The target was a CARD domain-containing protein from Serrasalmidae.

Target sequence: MVSYLISCCLQSKVFAPKNFVDSIRDQLIQRVSLVMPLADVLKSKEMLQKEAYAIIKAEKTPQDKMRALYDALDTEGRAAKAAFYEALKDQNPHLVKELVNGKIMRNWGQDSACYRKQMLK

Starting antibody heavy (HC) and light (LC) variable domains, each numbered sequentially: VH: QVQLQQSGAEVKKPGSSVKVSCKASGGTFSEYMMSWVRQAPGQGLEWMGGILLFVDDPNYAQKFQGRVTITADESTSTAYMELSSLRSEDTAVYYCAQGELDKPYIEYWGKGTLVTVSS VL: SYVLTQPPSASGTPGQRVAISCSGSNSDIGKDMVHWYQQLPGAAPKLLIYSFNKRASGVPDRFSGSNSGTSASLAISRLQSEDEADYYCAAADPRTKRWVFGGGTKVTVL

The two are predicted to dock like this:
């Protein structure tokens, strides 16, 4: 609560693909049931090492598969996260639209809240 | 710095359609919202709709729902607005305008495209 | 639908202060961030003030914006002949991502 309110004027650009992918990690862990098709696209684009792919495949739950996928994405970096965003958008278009709209609504609401705090001084 | 280049003026007959283009340069196309705003002679600005380029998701003002189609081509950094079933009151300058998705304001404007609808 | 209302005109002589109001169809315009655009004769609109009171790049400090909780206001101090233009307030609904412009105010420099 406090750190969120304090940082209202320090908003980073969330709609760069890497920043967006990082910002929705917890949502994807809980809401994506078919993780391997996303991993398959990344492997085919050489954005995912064979060893990391095997780790993801070996996990028992979609949640743990997504956690392992994010570990690999954090290792591979910006280009892999951009490719992941494109795969996610292609395979889960309604989820992506919902999450994007939620971020827009939050960020625009933060601008208004930040203005009101400045005016109370 | 974002620059927006719009297609040239058009003269159309009632009942036809028009498609105006808007090519963006100087930024990352997918990180923006492209809006279409028109202005009839001697009148104010009227928001028609826009498209969230990050997800290719169009959104229209109620007045234009069913008559306007907004699309984008990321490979050419170009957005399009097509208005169908044209009437004389659709005579206006049509602007494309662009704002960052995480900001609640439109920042960059094209120079406008005059569309004249006459018999 | 959401409507922003502006006076149709305002005027002043060089050096005076002119203020333009913008009120929303709901009574609490302070919840919606209001922005201001200048449209010089024959030109495209240009962002002037964003988020109530922040000046866009290159905008002189004689332009200022404010909010009273029931309306937003644009003020032009030290009015100059080049300020003769149409001025529009605007806001967006973050839930629907739909924009609305006010009807515009023609500022005349006498």
């Amino acid at each position: 609560m406090v750190s969120y309110l304090i940082s209202c004027c320090l908003q980073s650009k969330v709609f760069a693909p890497k920043n967006f992918v990082d910002s929705i990690r917890d949502q994807l862990i809980q809401r994506v049931s078919l993780v391997m098709p996303l991993a398959d696209v990344l492997k085919s684009k050489e954005m995912l090492q064979k060893e990391a792919y095997a780790i993801i495949k070996a996990e028992k739950t979609p949640q743990d598969k997504m956690r392992a996928l994010y570990d690999a994405l954090d290792t591979e970096g910006r280009a892999a996260k951009a490719a992941f965003y494109e795969a996610l958008k292609d395979q889960n278009p309604h989820l992506v639209k919902e999450l994007v709209n939620g971020k827009i609504m939050r960020n625009w609401g933060q601008d208004s809240a930040c203005y009101r705090k400045q005016m109370l001084k | 710095q974002v620059q927006l280049q719009q297609s040239g003026a058009e003269v159309k007959k009632p009942g036809s359609s028009v498609k105006v283009s808007c090519k963006a340069s100087g930024g990352t196309f997918s990180e923006y919202m492209m809006s279409w705003v028109r202005q009839a002679p001697g009148q104010g600005l009227e928001w028609m709709g826009g498209i969230l380029l990050f997800v290719d998701d169009p959104n229209y003002a109620q007045k234009f729902q069913g008559r306007v189609t907004i699309t984008a081509d990321e490979s050419t950094s170009t957005a399009y607005m097509e208005l169908s079933s044209l009437r004389s009151e659709d005579t206006a300058v049509y602007y494309c305008a662009q704002g960052e998705l995480d900001k609640p304001y439109i920042e960059y404007w094209g120079k406008g495209t005059l569309v004249t609808v006459s018999s | 639908s959401y409507v922003l209302t502006q006076p149709p005109s305002a005027s002043g002589t060089p050096g005076q202060r002119v203020a333009i109001s913008c009120s929303g169809s709901n009574s609490d315009i302070g919840k919606d961030m209001v922005h201001w655009y200048q449209q010089l004769p024959g030109a495209a609109p240009k962002l002037l003030i964003y988020s109530f009171n922040k000046r866009a790049s290159g905008v002189p400090d004689r332009f200022s914006g404010s909010n009273s909780g029931t309306s937003a206001s644009l003020a032009i101090s030290r009015l100059q002949s080049e300020d003769e233009a149409d001025y529009y307030c605007a806001a967006a609904d973050p839930r629907t991502k739909r924009w609305v412009f006010g009807g515009g105010t023609k500022v005349t420099v006498l």

All structures and effects on binding described here were computational predictions, not measurements.

The first mutant changed HC leucine 52 to tyrosine in CDR-H2, where the leucine rested against target Ile104. The predicted effect was negative. Tyrosine still met Ile104, but HC Leu101 lost its backbone hydrogen bond to target Trp108 and LC Met33 left target Tyr115, suggesting that the ring displaced the antibody.

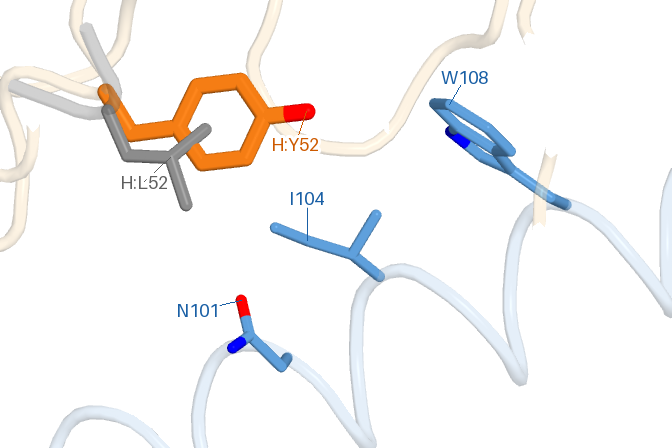
HC leucine 52 (gray) to tyrosine (orange), with target Asn101, Ile104 and Trp108 (blue). The close-ups each come from a single predicted structure, whose polar contacts are dashed; the text follows the consensus of the predictions, so the two can differ.

HC aspartate 57 to glutamate lengthened a CDR-H2 side chain lying against target Lys97. The predicted effect was neutral, and the parent sequence stayed. Glutamate only grazed target Lys97 and Asn101, so keeping the charge may have been enough.

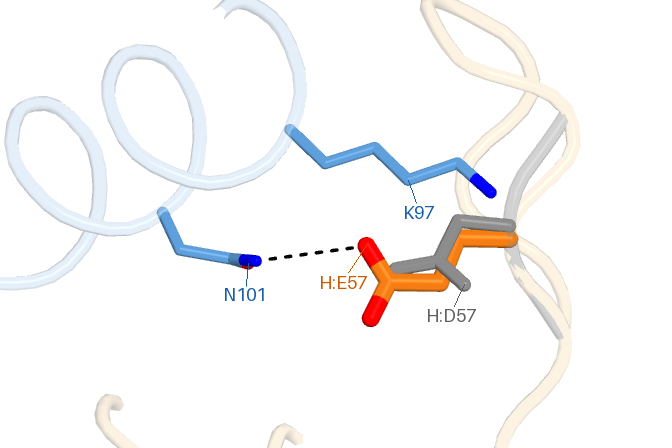
HC aspartate 57 to glutamate, with target Lys97 and Asn101.

LC methionine 33 to glycine removed a CDR-L1 side chain that touched target Asp111, Ser112 and Tyr115. Predicted binding was essentially unchanged. Glycine merely brushed Ser112, but LC Asp32 reached target Trp108 and LC Lys54 formed a salt bridge with Asp111, perhaps compensating.

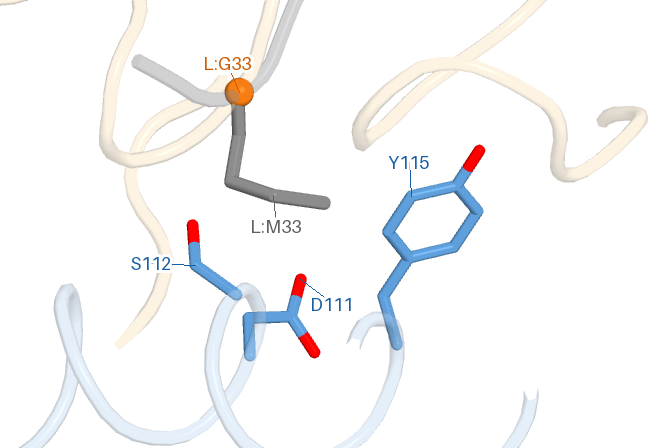
LC methionine 33 to glycine, with target Asp111, Ser112 and Tyr115.

In CDR-L3, LC proline 94 to serine replaced a ring nestled against target Met105 and Trp108. This had a neutral predicted effect. Serine kept only the Trp108 contact, implying that Met105 contributed little.

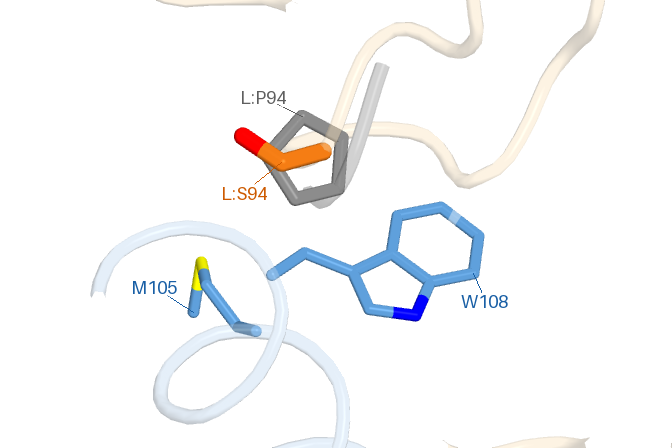
LC proline 94 to serine, with target Met105 and Trp108.

The next mutant combined HC leucine 101 to tyrosine in CDR-H3 with LC aspartate 93 to serine in CDR-L3. The leucine touched target Phe15 and hydrogen-bonded through its backbone to target Trp108, which the aspartate skimmed. Together they had a negative predicted effect. Serine remained peripheral, while tyrosine reached target Phe15, Val100 and Ile104 but lost the backbone bond, and HC Phe54 left target Pro17. Those losses may have outweighed the gains, though neither replacement was tested alone.

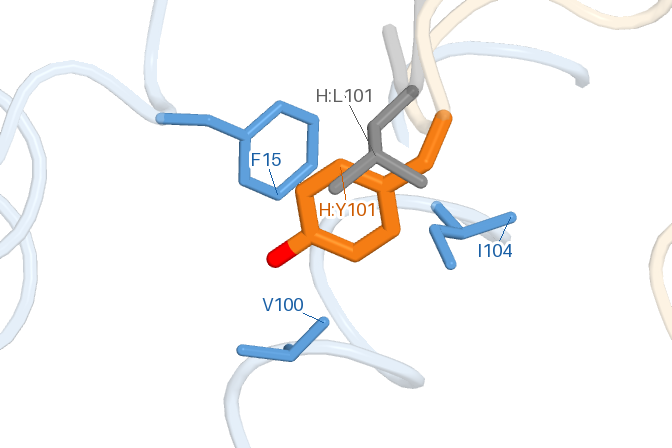
HC leucine 101 to tyrosine, with target Phe15, Val100 and Ile104.

HC leucine 52 to asparagine put an amide in place of the leucine on target Ile104. The predicted effect was positive, and this mutant became the parent sequence. Asparagine made only glancing contact with target Val100, Asn101 and Ile104, and LC Pro94 left target Met105. The contacts did not explain the gain, although a compact amide may have let neighbouring residues settle.

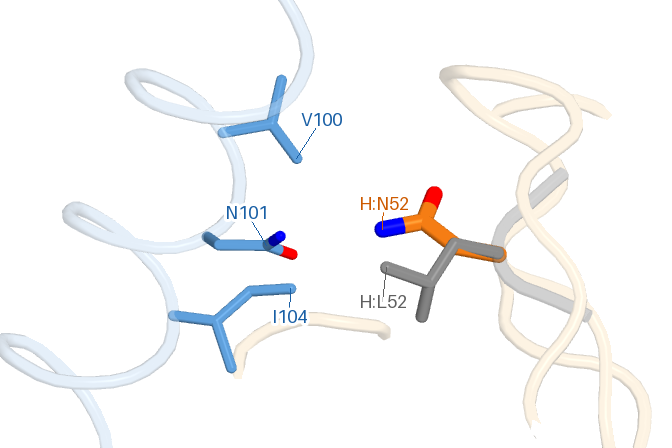
HC leucine 52 to asparagine, with target Val100, Asn101 and Ile104.

HC asparagine 52 to phenylalanine then replaced that lightly engaged amide with an aromatic ring. The predicted effect was strongly negative. Phenylalanine pressed against target Ile104 and Trp108, while HC Val55 lost target Lys97. As with tyrosine, the ring probably took more room than the site allowed.

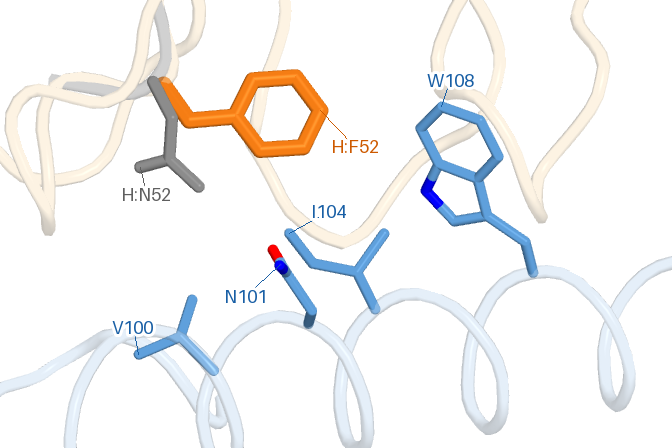
HC asparagine 52 to phenylalanine, with target Val100, Asn101, Ile104 and Trp108.

HC phenylalanine 54 to leucine in CDR-H2 was paired with LC lysine 97 to asparagine in CDR-L3. The phenylalanine sat among target Phe15, Pro17, Phe20, Tyr85 and Val100, with a backbone hydrogen bond to Tyr85; the lysine lay along target Ile104 and Trp108. For the pair, the predicted effect was negative. Leucine lost Pro17, Phe20 and the hydrogen bond, asparagine hardly reached the target, and HC Leu101 lost its bond to Trp108. An underfilled hydrophobic pocket was a plausible cause, but was not isolated.

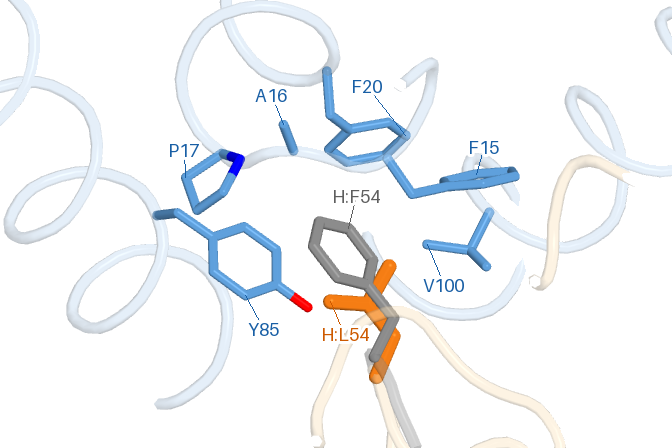
HC phenylalanine 54 to leucine, with target Phe15, Pro17, Phe20, Tyr85 and Val100.

Another mutant joined HC aspartate 102 to tyrosine in CDR-H3 with LC asparagine 53 to tryptophan in CDR-L2. The aspartate touched target Phe15 and Asn107, and the asparagine touched target Tyr115. The predicted effect came out negative. Both rings kept those contacts, with tyrosine adding target Gln11 and tryptophan target Gln118. Added bulk or lost charge may have hurt, but the contacts did not show which.

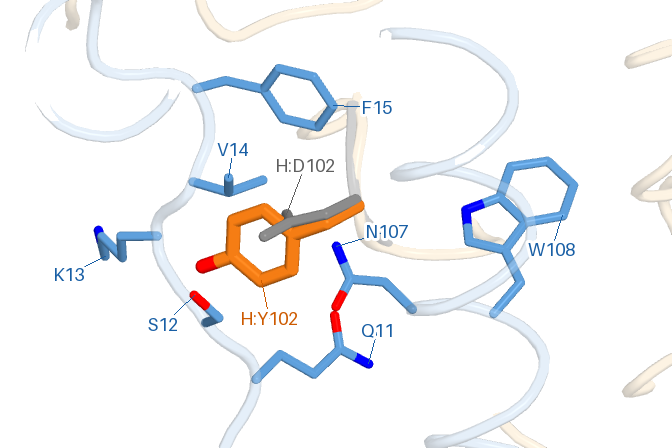
HC aspartate 102 to tyrosine, with target Gln11, Phe15 and Asn107.

HC asparagine 52 to arginine came with HC aspartate 102 to glutamine, altering the amide near target Ile104 and the acid against target Phe15 and Asn107. Their joint predicted effect was negative. Arginine hydrogen-bonded to target Asn101 and glutamine to the backbone of target Ser12 and Val14, but HC Glu31 left Phe15 and HC Val55 left target Lys97. Crowding at HC 52 or the more positive charge could have been responsible.

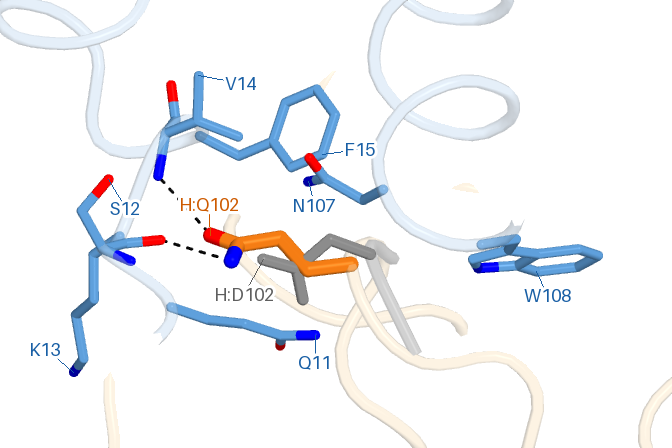
HC aspartate 102 to glutamine, with target Ser12, Val14, Phe15 and Asn107.

LC methionine 33 to serine accompanied LC lysine 97 to phenylalanine. The methionine now touched target Ser112 and Tyr115, and the lysine target Ile104 and Trp108. The predicted effect was positive, so both entered the parent sequence. Serine hydrogen-bonded to target Asp111 and the Ser112 backbone, LC Ser51 also bonded to Asp111, and phenylalanine covered target Asn101, Ile104 and Trp108. A hydroxyl plausibly suited the polar patch and a ring the hydrophobic one, though credit could not be divided.

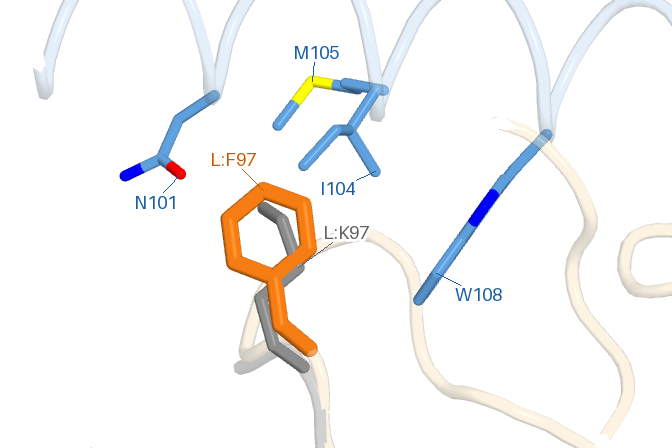
LC lysine 97 to phenylalanine, with target Asn101, Ile104 and Trp108.

HC asparagine 52 to threonine exchanged the amide skimming target Val100, Asn101 and Ile104 for a branched alcohol. This gave a negative predicted effect. Threonine grazed only Ile104, and HC Glu31 lost target Ala16. Small size and polarity were apparently insufficient, so asparagine's particular shape may have mattered.

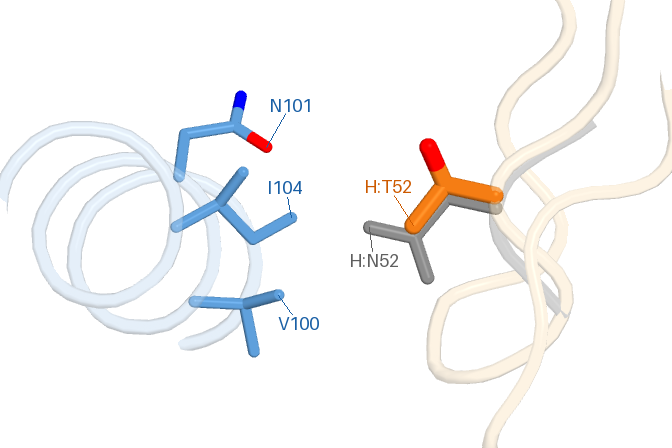
HC asparagine 52 to threonine, with target Val100, Asn101 and Ile104.

HC aspartate 102 to glutamate extended the acid touching target Phe15 and Asn107. With a positive predicted effect, it was carried into the parent sequence. Glutamate left Asn107, lay along target Lys13, Val14 and Phe15, and hydrogen-bonded to the backbone of the latter two. The extra methylene probably brought the carboxylate within better reach of this loop while preserving a negative charge near Lys13.

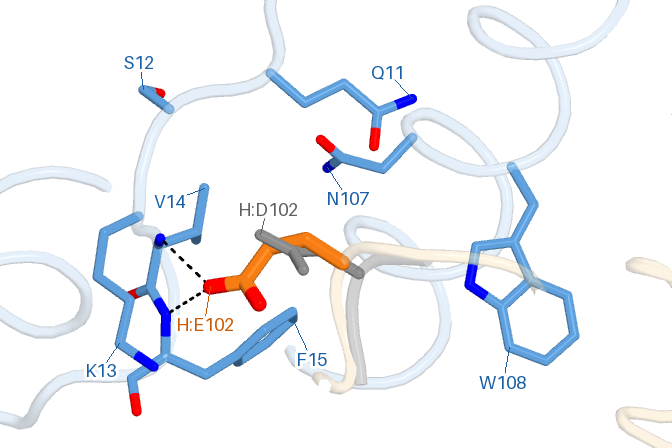
HC aspartate 102 to glutamate, with target Lys13, Val14, Phe15 and Asn107.

LC phenylalanine 97 to asparagine removed the ring covering target Asn101, Ile104 and Trp108. The predicted effect was neutral, and phenylalanine was retained. Asparagine hydrogen-bonded to Asn101, perhaps offsetting the lost packing. This hinted that the earlier paired mutants had depended more on HC 54 and LC 33, although their backgrounds differed.

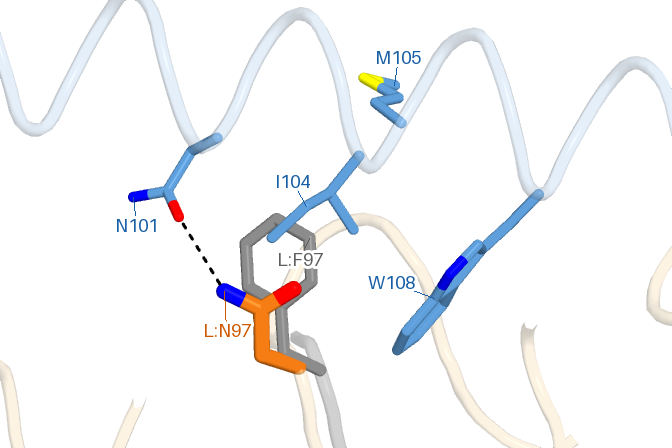
LC phenylalanine 97 to asparagine, with target Asn101, Ile104 and Trp108.

HC valine 55 to isoleucine enlarged a CDR-H2 residue touching target Val100. Predicted binding hardly moved, and valine stayed. Isoleucine also reached target Lys97, apparently to little benefit.

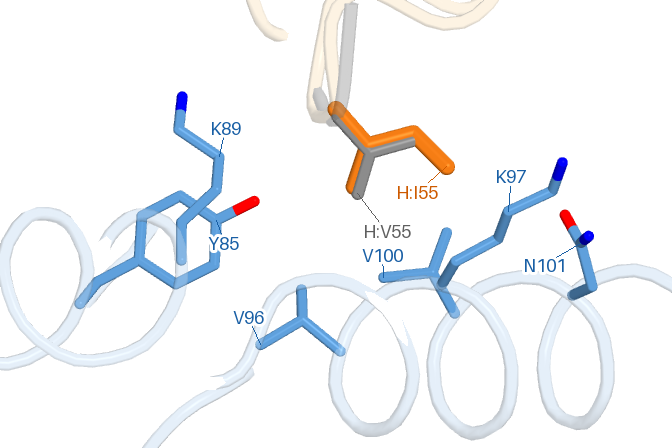
HC valine 55 to isoleucine, with target Lys97 and Val100.

The best design carried HC Asn52, HC Glu102, LC Ser33 and LC Phe97. Its interface was confidently modelled, and its predicted effect relative to the start was strongly positive.

Final sequence: VH: QVQLQQSGAEVKKPGSSVKVSCKASGGTFSEYMMSWVRQAPGQGLEWMGGINLFVDDPNYAQKFQGRVTITADESTSTAYMELSSLRSEDTAVYYCAQGELEKPYIEYWGKGTLVTVSS VL: SYVLTQPPSASGTPGQRVAISCSGSNSDIGKDSVHWYQQLPGAAPKLLIYSFNKRASGVPDRFSGSNSGTSASLAISRLQSEDEADYYCAAADPRTFRWVFGGGTKVTVL

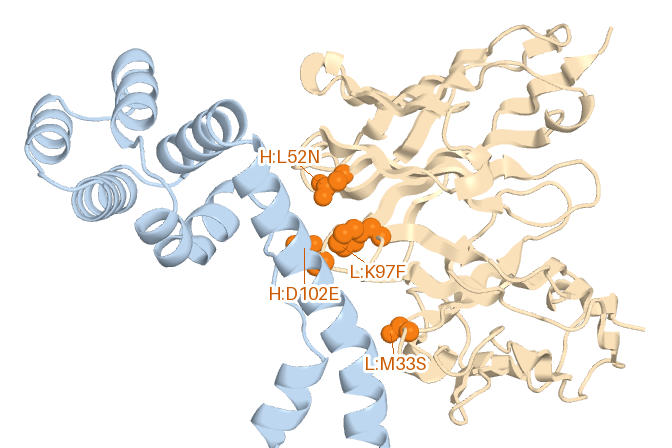
The final complex, with the target pale blue, the antibody pale orange and the side chains differing from the start as orange spheres.

Overall, the predictions favored HC Phe54 in the hydrophobic pocket around target Phe15, Phe20 and Tyr85, and glutamate at HC 102 along the target's Lys13 to Phe15 loop. They also favored designs that enclosed target Trp108 with CDR-H3 and CDR-L3 and preserved its bond to the HC Leu101 backbone. Acids at HC 31 and HC 57 paired with target Lys13 and Lys97, and serine at LC 33 suited target Asp111 and Ser112. LC 97 accepted either a ring or an amide, whereas asparagine fared best at HC 52, beside target Ile104. The predictions argued against aromatics or threonine at HC 52 and, less certainly because the replacements were paired, against arginine there, leucine at HC 54, tyrosine at HC 101, an uncharged HC 102 and tryptophan at LC 53.